# Reading a Helical Interface: Substitutions in a Minibinder Against a Chemotaxis Protein

The target is a methyl-accepting chemotaxis protein from bacteria, possibly a single domain of it. Proteins of this family help bacteria sense chemicals and steer their swimming.

Target sequence: MRVISEIAGQTNLLAFNAEIEAARAGEHGIGFSVVAGEVRKLAERSSTAARDISRLIEESLVRIGMGTERAQAAQNAFSAIAASVGDTSTAIEVITRSALAQDEVARHIVTLIQELAATAHEPD

The site lies on target helices and runs from R70 to A117. Much of it is small or greasy: A73, A74, A77, I81, A91, I95, I109, L112 and L116. Polar and charged residues punctuate it, among them S84, D87, Q102 and E115.

The binder is an 89-residue minibinder.

Starting design: GKREEAEEKVEQMKEIWIEYAKKKAMLKKSKKKQQKAFKVLEDIFGKEGVAEPKKASEKISDKLLKGAEKDVKKAEKVYLKLVEKLNNL

Modelled complex:
């Protein structure tokens, strides 16, 4: 957009100079003056349009940057949830193994207690 | 002898009970981590945009925590009952 704005500025200046030369030619330059004036108006419109486009592009780049930050925050949040699911799976796996161990140890203790009860009346 | 062996096994049961308590704490920490992450996602996508996965996550976490609480209480009950039986000999 800078190149278009520069060309429009150069065109505007050239048209302005052409208007001056047309005025210096008096009645002989009237037709040329009309054309130079129209070219100058076109250059001014082009320059305004280039600035408007540049402003819209800049606003779009700011919005894209904000979207990029939000996308990164979302990715971090999803990663945290995934890690949390992994932690949960590990905890469940350990709990399952502990339940099996609890049943085995409890049965052993019950057997030992029954054996001790059977010998509780022995004289010492 | 056999009494010392029984006391050792009851101590193993106590360690199993403690391990359940540690895993309950891990599940509780995981639930808090998920809540934090969903708050970030709500700020980005709006509350309605994440309402269903958030509700599903909370339901699963609460169910697992309730199960872990029952497991800890059961393990405690089994341990204390075995200690009582051993002490009555």
């Amino acid at each position: 957009m800078r190149v278009i704005s520069e060309i429009a500025g150069q065109t505007n200046l050239l048209a302005f100079n052409a208007e001056i030369e047309a005025a210096r030619a008096g009645e002989h330059g009237i037709g040329f003056s009309v054309v130079a004036g129209e070219v100058r108006k076109l250059a001014e419109r082009s320059s305004t349009a280039a600035r408007d486009i540049s402003r819209l592009i800049e606003e779009s780049l700011v919005r894209i940057g904000m979207g990029t930050e939000r996308a990164q925050a979302a990715q971090n949040a999803f990663s945290a949830i995934a890690a949390s699911v992994g932690d949960t799976s590990t905890a469940i796996e350990v709990i399952t193994r502990s339940a099996l161990a609890q049943d085995e140890v409890a049965r052993h203790i019950v057997t030992l207690i029954q054996e001790l009860a059977a010998t509780a009346h022995e004289p010492d | 002898g056999k009494r010392e062996e029984a006391e050792e096994k009851v101590e193993q049961m106590k360690e199993i009970w403690i391990e359940y308590a540690k895993k309950k704490a891990m599940l509780k920490k995981s639930k808090k981590k998920q809540q934090k992450a969903f708050k970030v996602l709500e700020d980005i996508f709006g509350k309605e945009g994440v309402a269903e996965p958030k509700k599903a996550s909370e339901k699963i976490s609460d169910k697992l925590l309730k199960g872990a609480e029952k497991d800890v209480k059961k393990a405690e009950k089994v341990y204390l009952k075995l200690v009582e039986k051993l002490n009555n000999l």

Its helix 1 supplies most of the contacts, from K2 near E115 to F45 near A74. Helix 2 and the final loop residue, L89, add a few more. Every structure and every binding outcome described here comes from computation, not from an experiment, so whether any design really binds is unknown.

## 1. Q34L / I44L / L89A

The variant Q34L/I44L/L89A is predicted to bind far worse than the starting design, which stays the best design so far. In that design, helix 1 residue Q34 hydrogen-bonds to target S84, I44 packs against R70, A73 and A74, and L89 covers I113, L116 and A117. The variant has no reliable predicted pose, so its new contacts cannot be read. One plausible factor is that leucine at 34 cannot hydrogen-bond to S84, but the three effects cannot be separated.

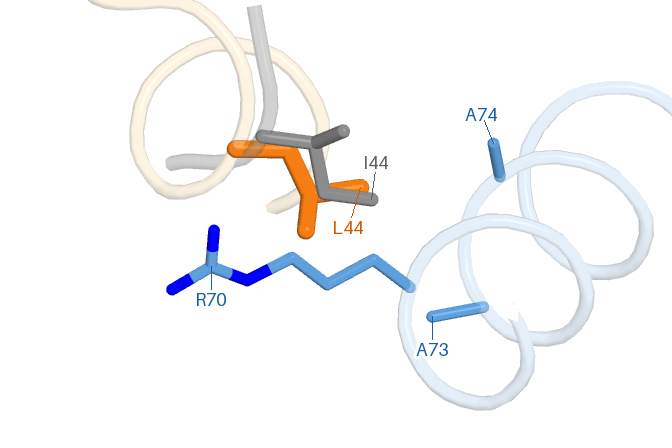
Close-up of I44L, laid onto the earlier design's pose, near target residues R70, A73 and A74, with the old side chain gray, the new one orange and the target blue. The close-ups each come from a single predicted structure, whose polar contacts are dashed; some don't hold up in repeat predictions, and the text doesn't count them.

## 2. Q34N / F38V

With Q34N/F38V, the design ranks worse than the best so far, which is kept. Both residues sit on helix 1. Q34 bonds to S84 and F38 packs on I81, whereas N34 and V38 make only slight contact there. Elsewhere, binder M13 loses I109. Both new side chains are smaller, which probably leaves this stretch less well filled.

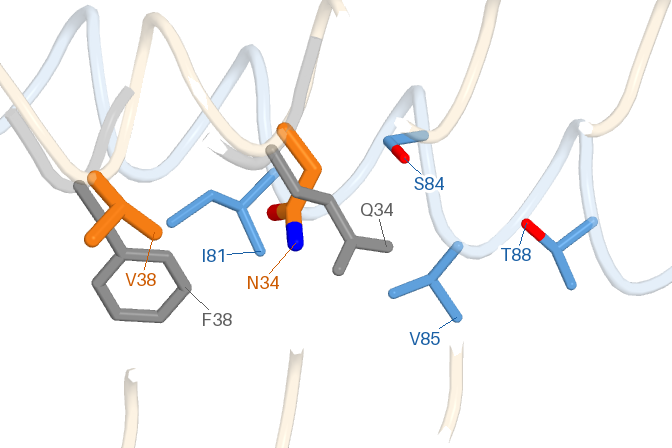
Close-up of Q34N and F38V near target residues I81, S84, V85 and T88.

## 3. R3K / F38S

The R3K/F38S variant ranks far worse, and the best design so far is unchanged. R3, near the start of helix 1, packs on L116; F38 packs on I81. The model gives no trustworthy placement for either replacement. Serine is small and polar, a likely poor stand-in for phenylalanine beside isoleucine, while R3K at least keeps the positive charge.

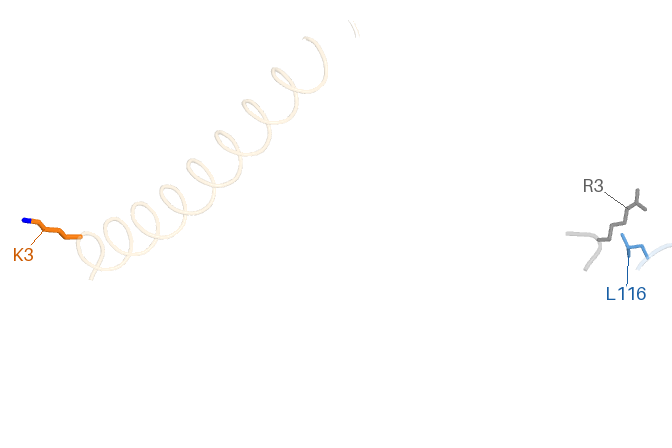
Close-up of R3K, laid onto the earlier design's pose, near target residue L116.

## 4. Q12F / L89F

Q12F/L89F is predicted to bind worse, so neither substitution is carried forward. On helix 1, F12 still packs on V105, as Q12 does. At the end of the chain, F89 keeps L116 and A117 but exchanges I113 for A120, and binder K9 gains L112. Contacts are largely preserved, so they do not explain the decline.

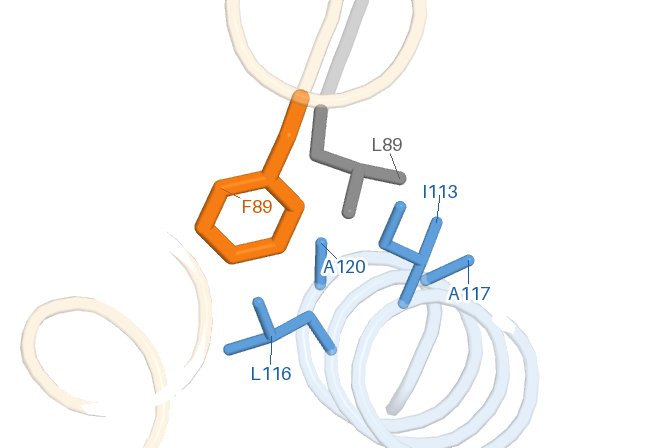
Close-up of L89F near target residues I113, L116, A117 and A120.

## 5. K2Q / L89N

The variant K2Q/L89N ranks worse than the best design so far, which stands. K2 opens helix 1 with a salt bridge to E115 and packing on L116; L89 sits against I113, L116 and A117. The variant's pose is too uncertain to show what replaces them. Glutamine carries no charge to pair with E115, and asparagine is polar where leucine is greasy, so both changes plausibly suit this end of the site less.

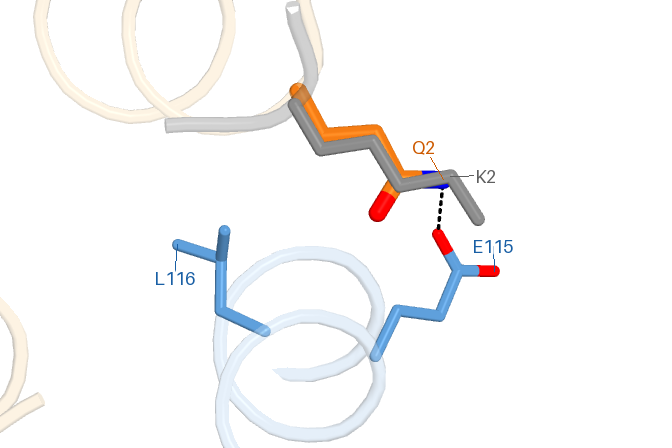
Close-up of K2Q near target residues E115 and L116.

## 6. Y20F / L82F

Y20F/L82F is predicted to bind better than the starting design and becomes the best design so far. In the middle of helix 1, Y20 packs on I95, S98 and A99 and hydrogen-bonds to Q102 and to the backbone of A99. F20 keeps the packing but gives up both bonds. On helix 2, L82 touches only I109, while F82 reaches A106, I109 and V110. The wider contact of F82 may outweigh the lost bonds, although the pair was not tested apart.

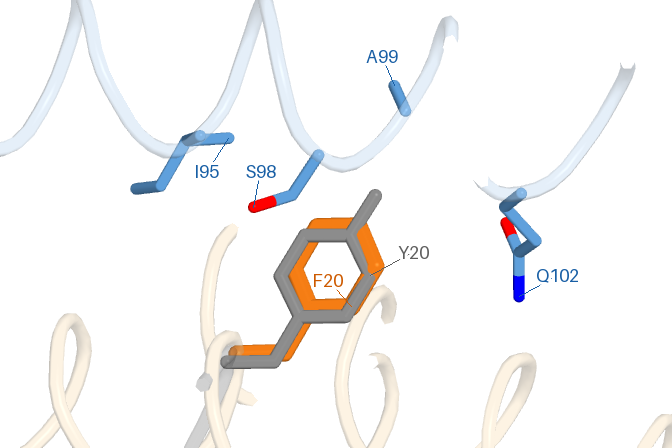
Close-up of Y20F near target residues I95, S98, A99 and Q102.

## 7. M13Q / K23G / V78D

Built on that new best, M13Q/K23G/V78D ranks far worse and is not kept. On helix 1, Q13 holds Q102 and V105 but loses A106 and I109, and G23 only grazes V94 and I95, where K23 packs. On helix 2, D78 forms a salt bridge with target R107 but also sits near D103, which has the same charge. Binder K74 gains a salt bridge to D103, and F82 gains I113, yet V10, I16 and F20 each lose a contact. The new charge pairs apparently do not make up for the lost packing.

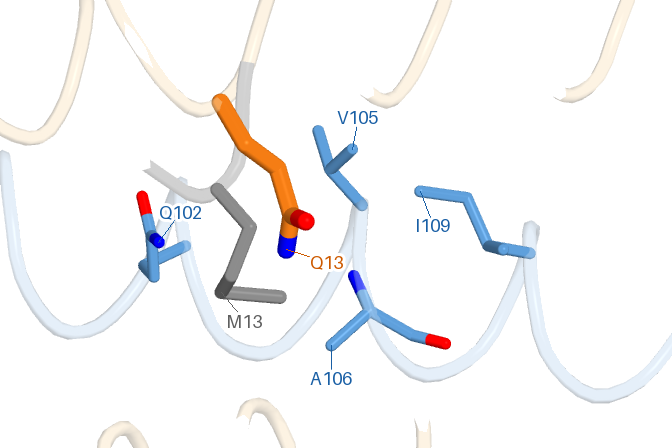
Close-up of M13Q near target residues Q102, V105, A106 and I109.

## 8. F38I / V40I

The F38I/V40I variant is predicted to bind far worse, leaving the best design as it was. F38 packs on I81, and V40, two residues along helix 1, packs on A73 and A77. No dependable pose emerges for the variant. Both replacements are still hydrophobic, so polarity cannot be the reason, and the contacts offer no other.

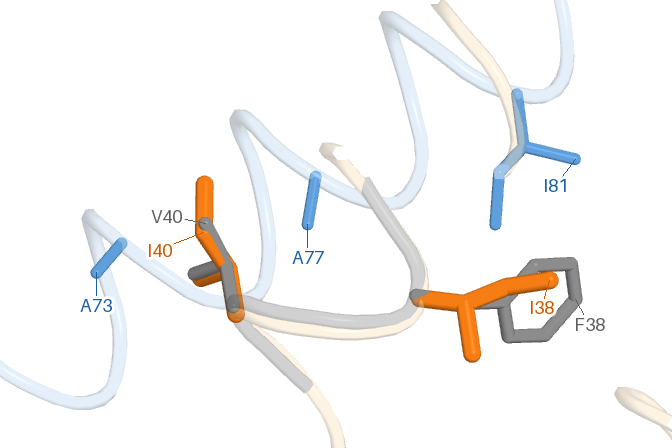
Close-up of V40I and F38I near target residues A73, A77 and I81.

## 9. F20E / L89V

F20E/L89V ranks worse than the best design so far, and both positions revert. F20 packs on I95, S98 and A99; E20 does little more than brush S98. V89 retains L116 but not I113 or A117. A charged glutamate is probably a poor match for the greasy surface that the phenylalanine covers, though the smaller V89 may contribute too.

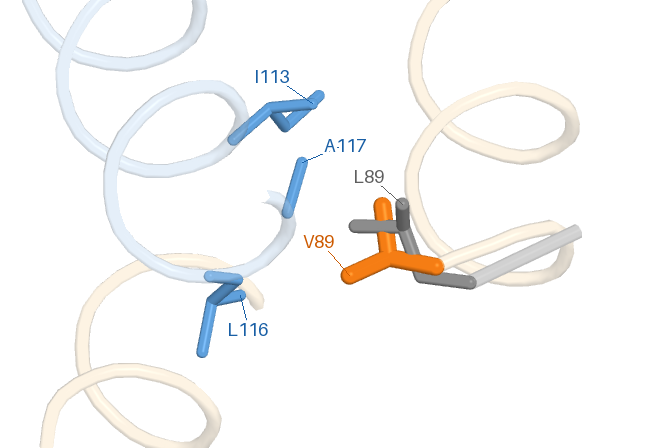
Close-up of L89V near target residues I113, L116 and A117.

## 10. A6L / V10D / K23G

With A6L/V10D/K23G, all on helix 1, the design ranks far worse and is dropped. A6 packs on L112, V10 on I109, and K23 on V94 and I95. The prediction does not settle on a pose for the variant. Aspartate at 10 would put a charge where valine meets isoleucine, a likely handicap, but its share cannot be isolated.

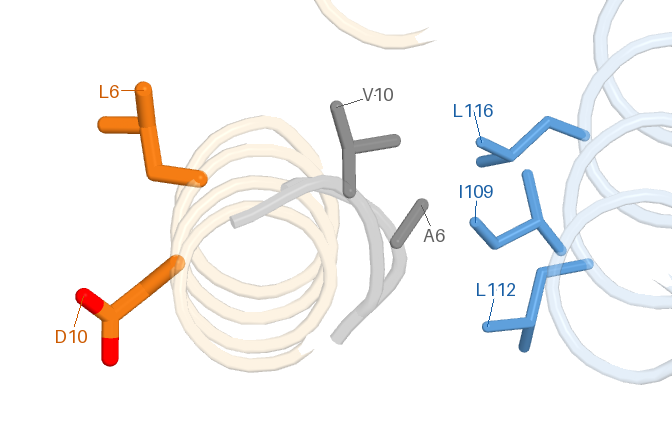
Close-up of A6L and V10D, laid onto the earlier design's pose, near target residues I109, L112 and L116.

## 11. Q12E / I16S

The variant Q12E/I16S is predicted to bind worse, so the best design so far remains. Position 12 hardly changes: both Q12 and E12 just touch V105. I16, one turn further along helix 1, packs on A101, Q102 and V105, while S16 makes only faint contact with S98 and Q102. Losing a greasy side chain there is the likelier cause.

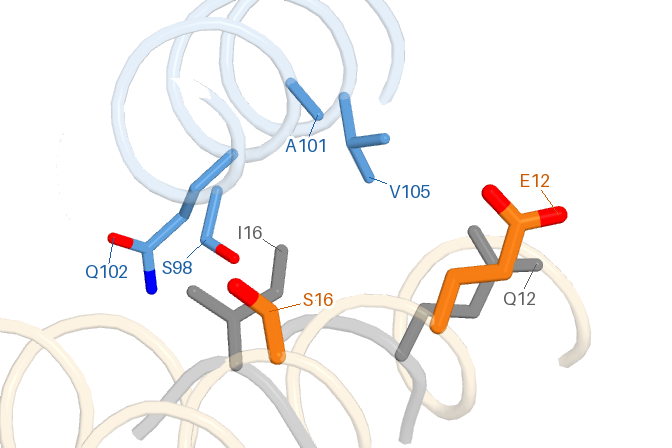
Close-up of I16S and Q12E near target residues S98, A101, Q102 and V105.

## 12. K2G / L41V / F45I

K2G/L41V/F45I ranks far worse and is set aside. It touches both ends of helix 1: K2 pairs with E115 and packs on L116, L41 packs on A74, A77 and F78, and F45 on A74 and F78. The variant's contacts cannot be read with confidence. Glycine has no side chain to meet E115, and V41 and I45 are smaller than what they replace, so lost contact at both ends is a reasonable guess.

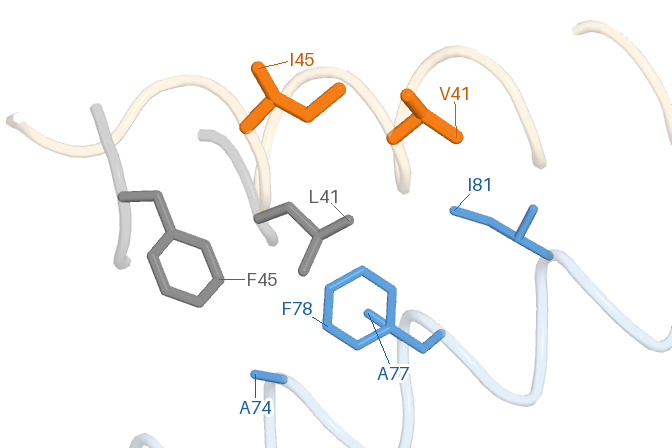
Close-up of L41V and F45I, laid onto the earlier design's pose, near target residues A74, A77, F78 and I81.

## 13. F38Y / F45D

The F38Y/F45D variant is predicted to bind far worse; the best design so far holds. F38 rests on I81 and F45 on A74 and F78. The pose is again unreliable. Y38 stays aromatic, whereas D45 would set a negative charge against alanine and phenylalanine, which is probably the harsher change.

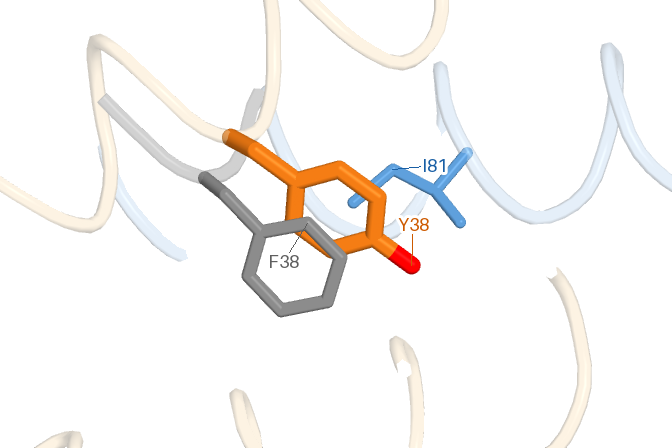
Close-up of F38Y near target residue I81.

## 14. A6I / A37I / F45W

A6I/A37I/F45W, again all on helix 1, ranks far worse and is not carried forward. A6 packs on L112, A37 on A77 and I81, and F45 on A74 and F78. No firm pose is available. All three replacements are bulkier, and crowding is one possible reason, especially where A37 faces the target's own A77.

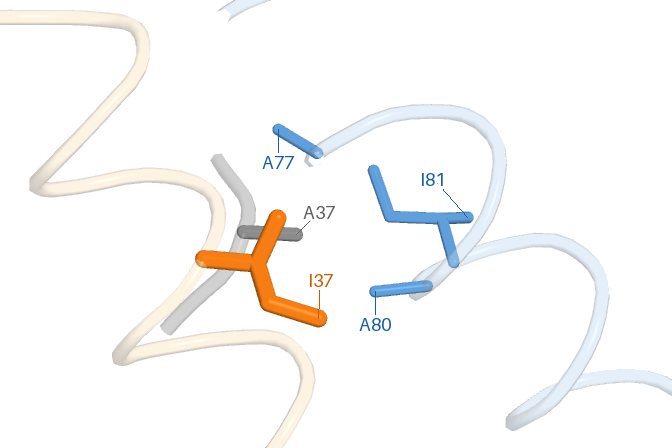
Close-up of A37I near target residues A77, A80 and I81.

## 15. E19N / K23A / L89V

E19N/K23A/L89V ranks better than the best design so far and takes its place. On helix 1, N19 lightly touches V94 and S98, just as E19 does. A23 keeps V94 and I95 and adds A91. V89 gives up I113 and A117 but stays on L116. A small, uncharged alanine may suit this greasy patch better than lysine, though the gain belongs to the three substitutions together.

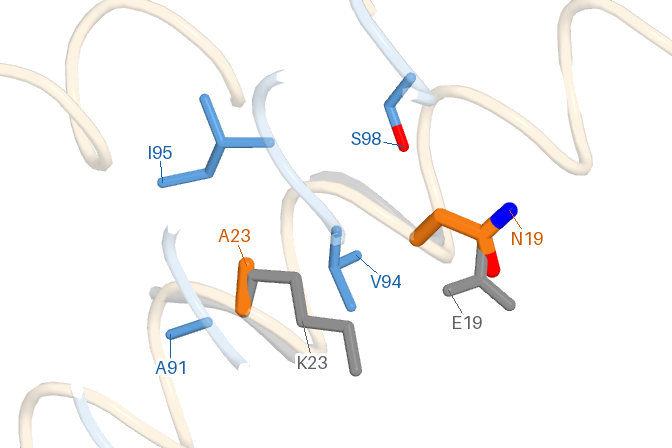
Close-up of K23A and E19N near target residues A91, V94, I95 and S98.

## 16. F38L / K85L / L86E

Made from the new best, F38L/K85L/L86E is predicted to bind far worse and is rejected. F38 packs on I81, while K85 and L86 on helix 2 lie lightly against I113, with L86 also near L116. The model is unsure where the variant sits. E86 would bring a negative charge to that greasy pair, a plausible but unisolated fault.

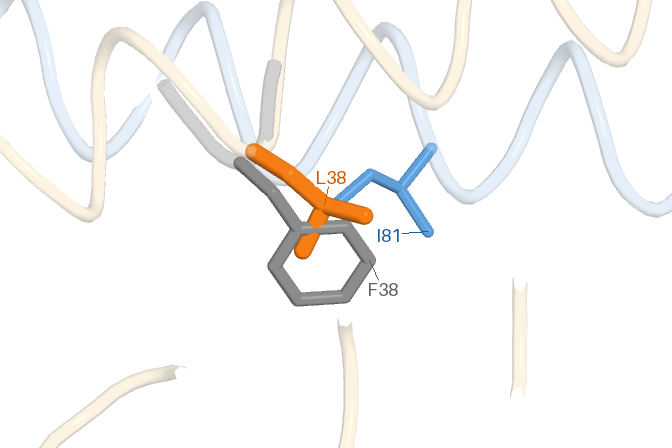
Close-up of F38L near target residue I81.

## 17. M13L / E15Q

M13L/E15Q ranks about the same as the best design so far, which is retained. L13 keeps Q102, V105 and I109 but loses A106, and binder V78 gains Q102. Position 15 has no steady target contact before or after. Leucine is hydrophobic like methionine, which may be why so little changes.

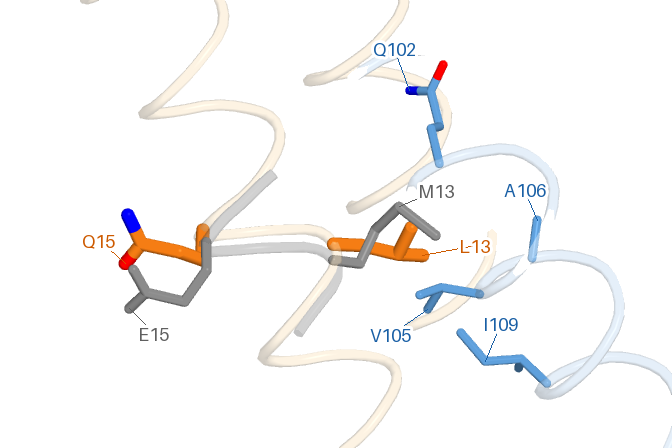
Close-up of M13L and E15Q near target residues Q102, V105, A106 and I109.

## The final design

The best design overall is the one from the fifteenth trial. It carries Y20F, L82F, E19N, K23A and L89V, and is predicted to bind far better than the starting design.

Final design: GKREEAEEKVEQMKEIWINFAKAKAMLKKSKKKQQKAFKVLEDIFGKEGVAEPKKASEKISDKLLKGAEKDVKKAEKVYLKFVEKLNNV

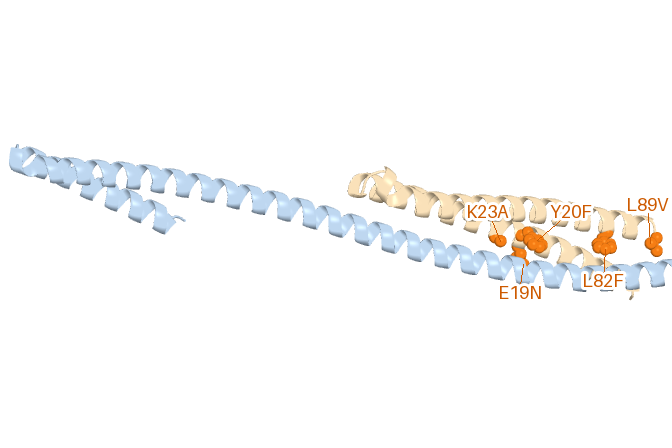
The whole final complex, with the target pale blue, the binder pale orange, and the side chains that differ from the start shown as orange spheres.

## What this target wants from a binder

The predictions favor a long helix that lays mostly greasy side chains along the target. In its middle, position 20 does well as phenylalanine against I95, S98 and A99, and glutamate there appears in a worse variant. Position 23 favors alanine over lysine or glycine, as far as grouped substitutions can show. Position 13 seems to accept methionine or leucine, while glutamine there came with a far worse result. Position 16 likely needs a hydrophobic residue. On helix 2, phenylalanine at 82 adds cover over A106, I109 and V110.

Polar contacts matter at fewer places. Lysine at 2 can pair with E115, and both uncharged replacements fall in worse variants. Glutamine at 34 bonds to S84, and neither leucine nor asparagine improves on it in the combinations tried.

Toward the far end of helix 1, caution is favored. Every variant that alters F38 or F45 ranks worse, even when the new residue is hydrophobic, though never with that change alone. Position 89 is less clear: valine appears in one worse variant and one better one, while alanine, asparagine and phenylalanine appear only in worse ones. Above all, the predictions advise against placing acidic or small polar side chains on the greasy stretches, and against assuming that a larger side chain will fit beside the target's alanines.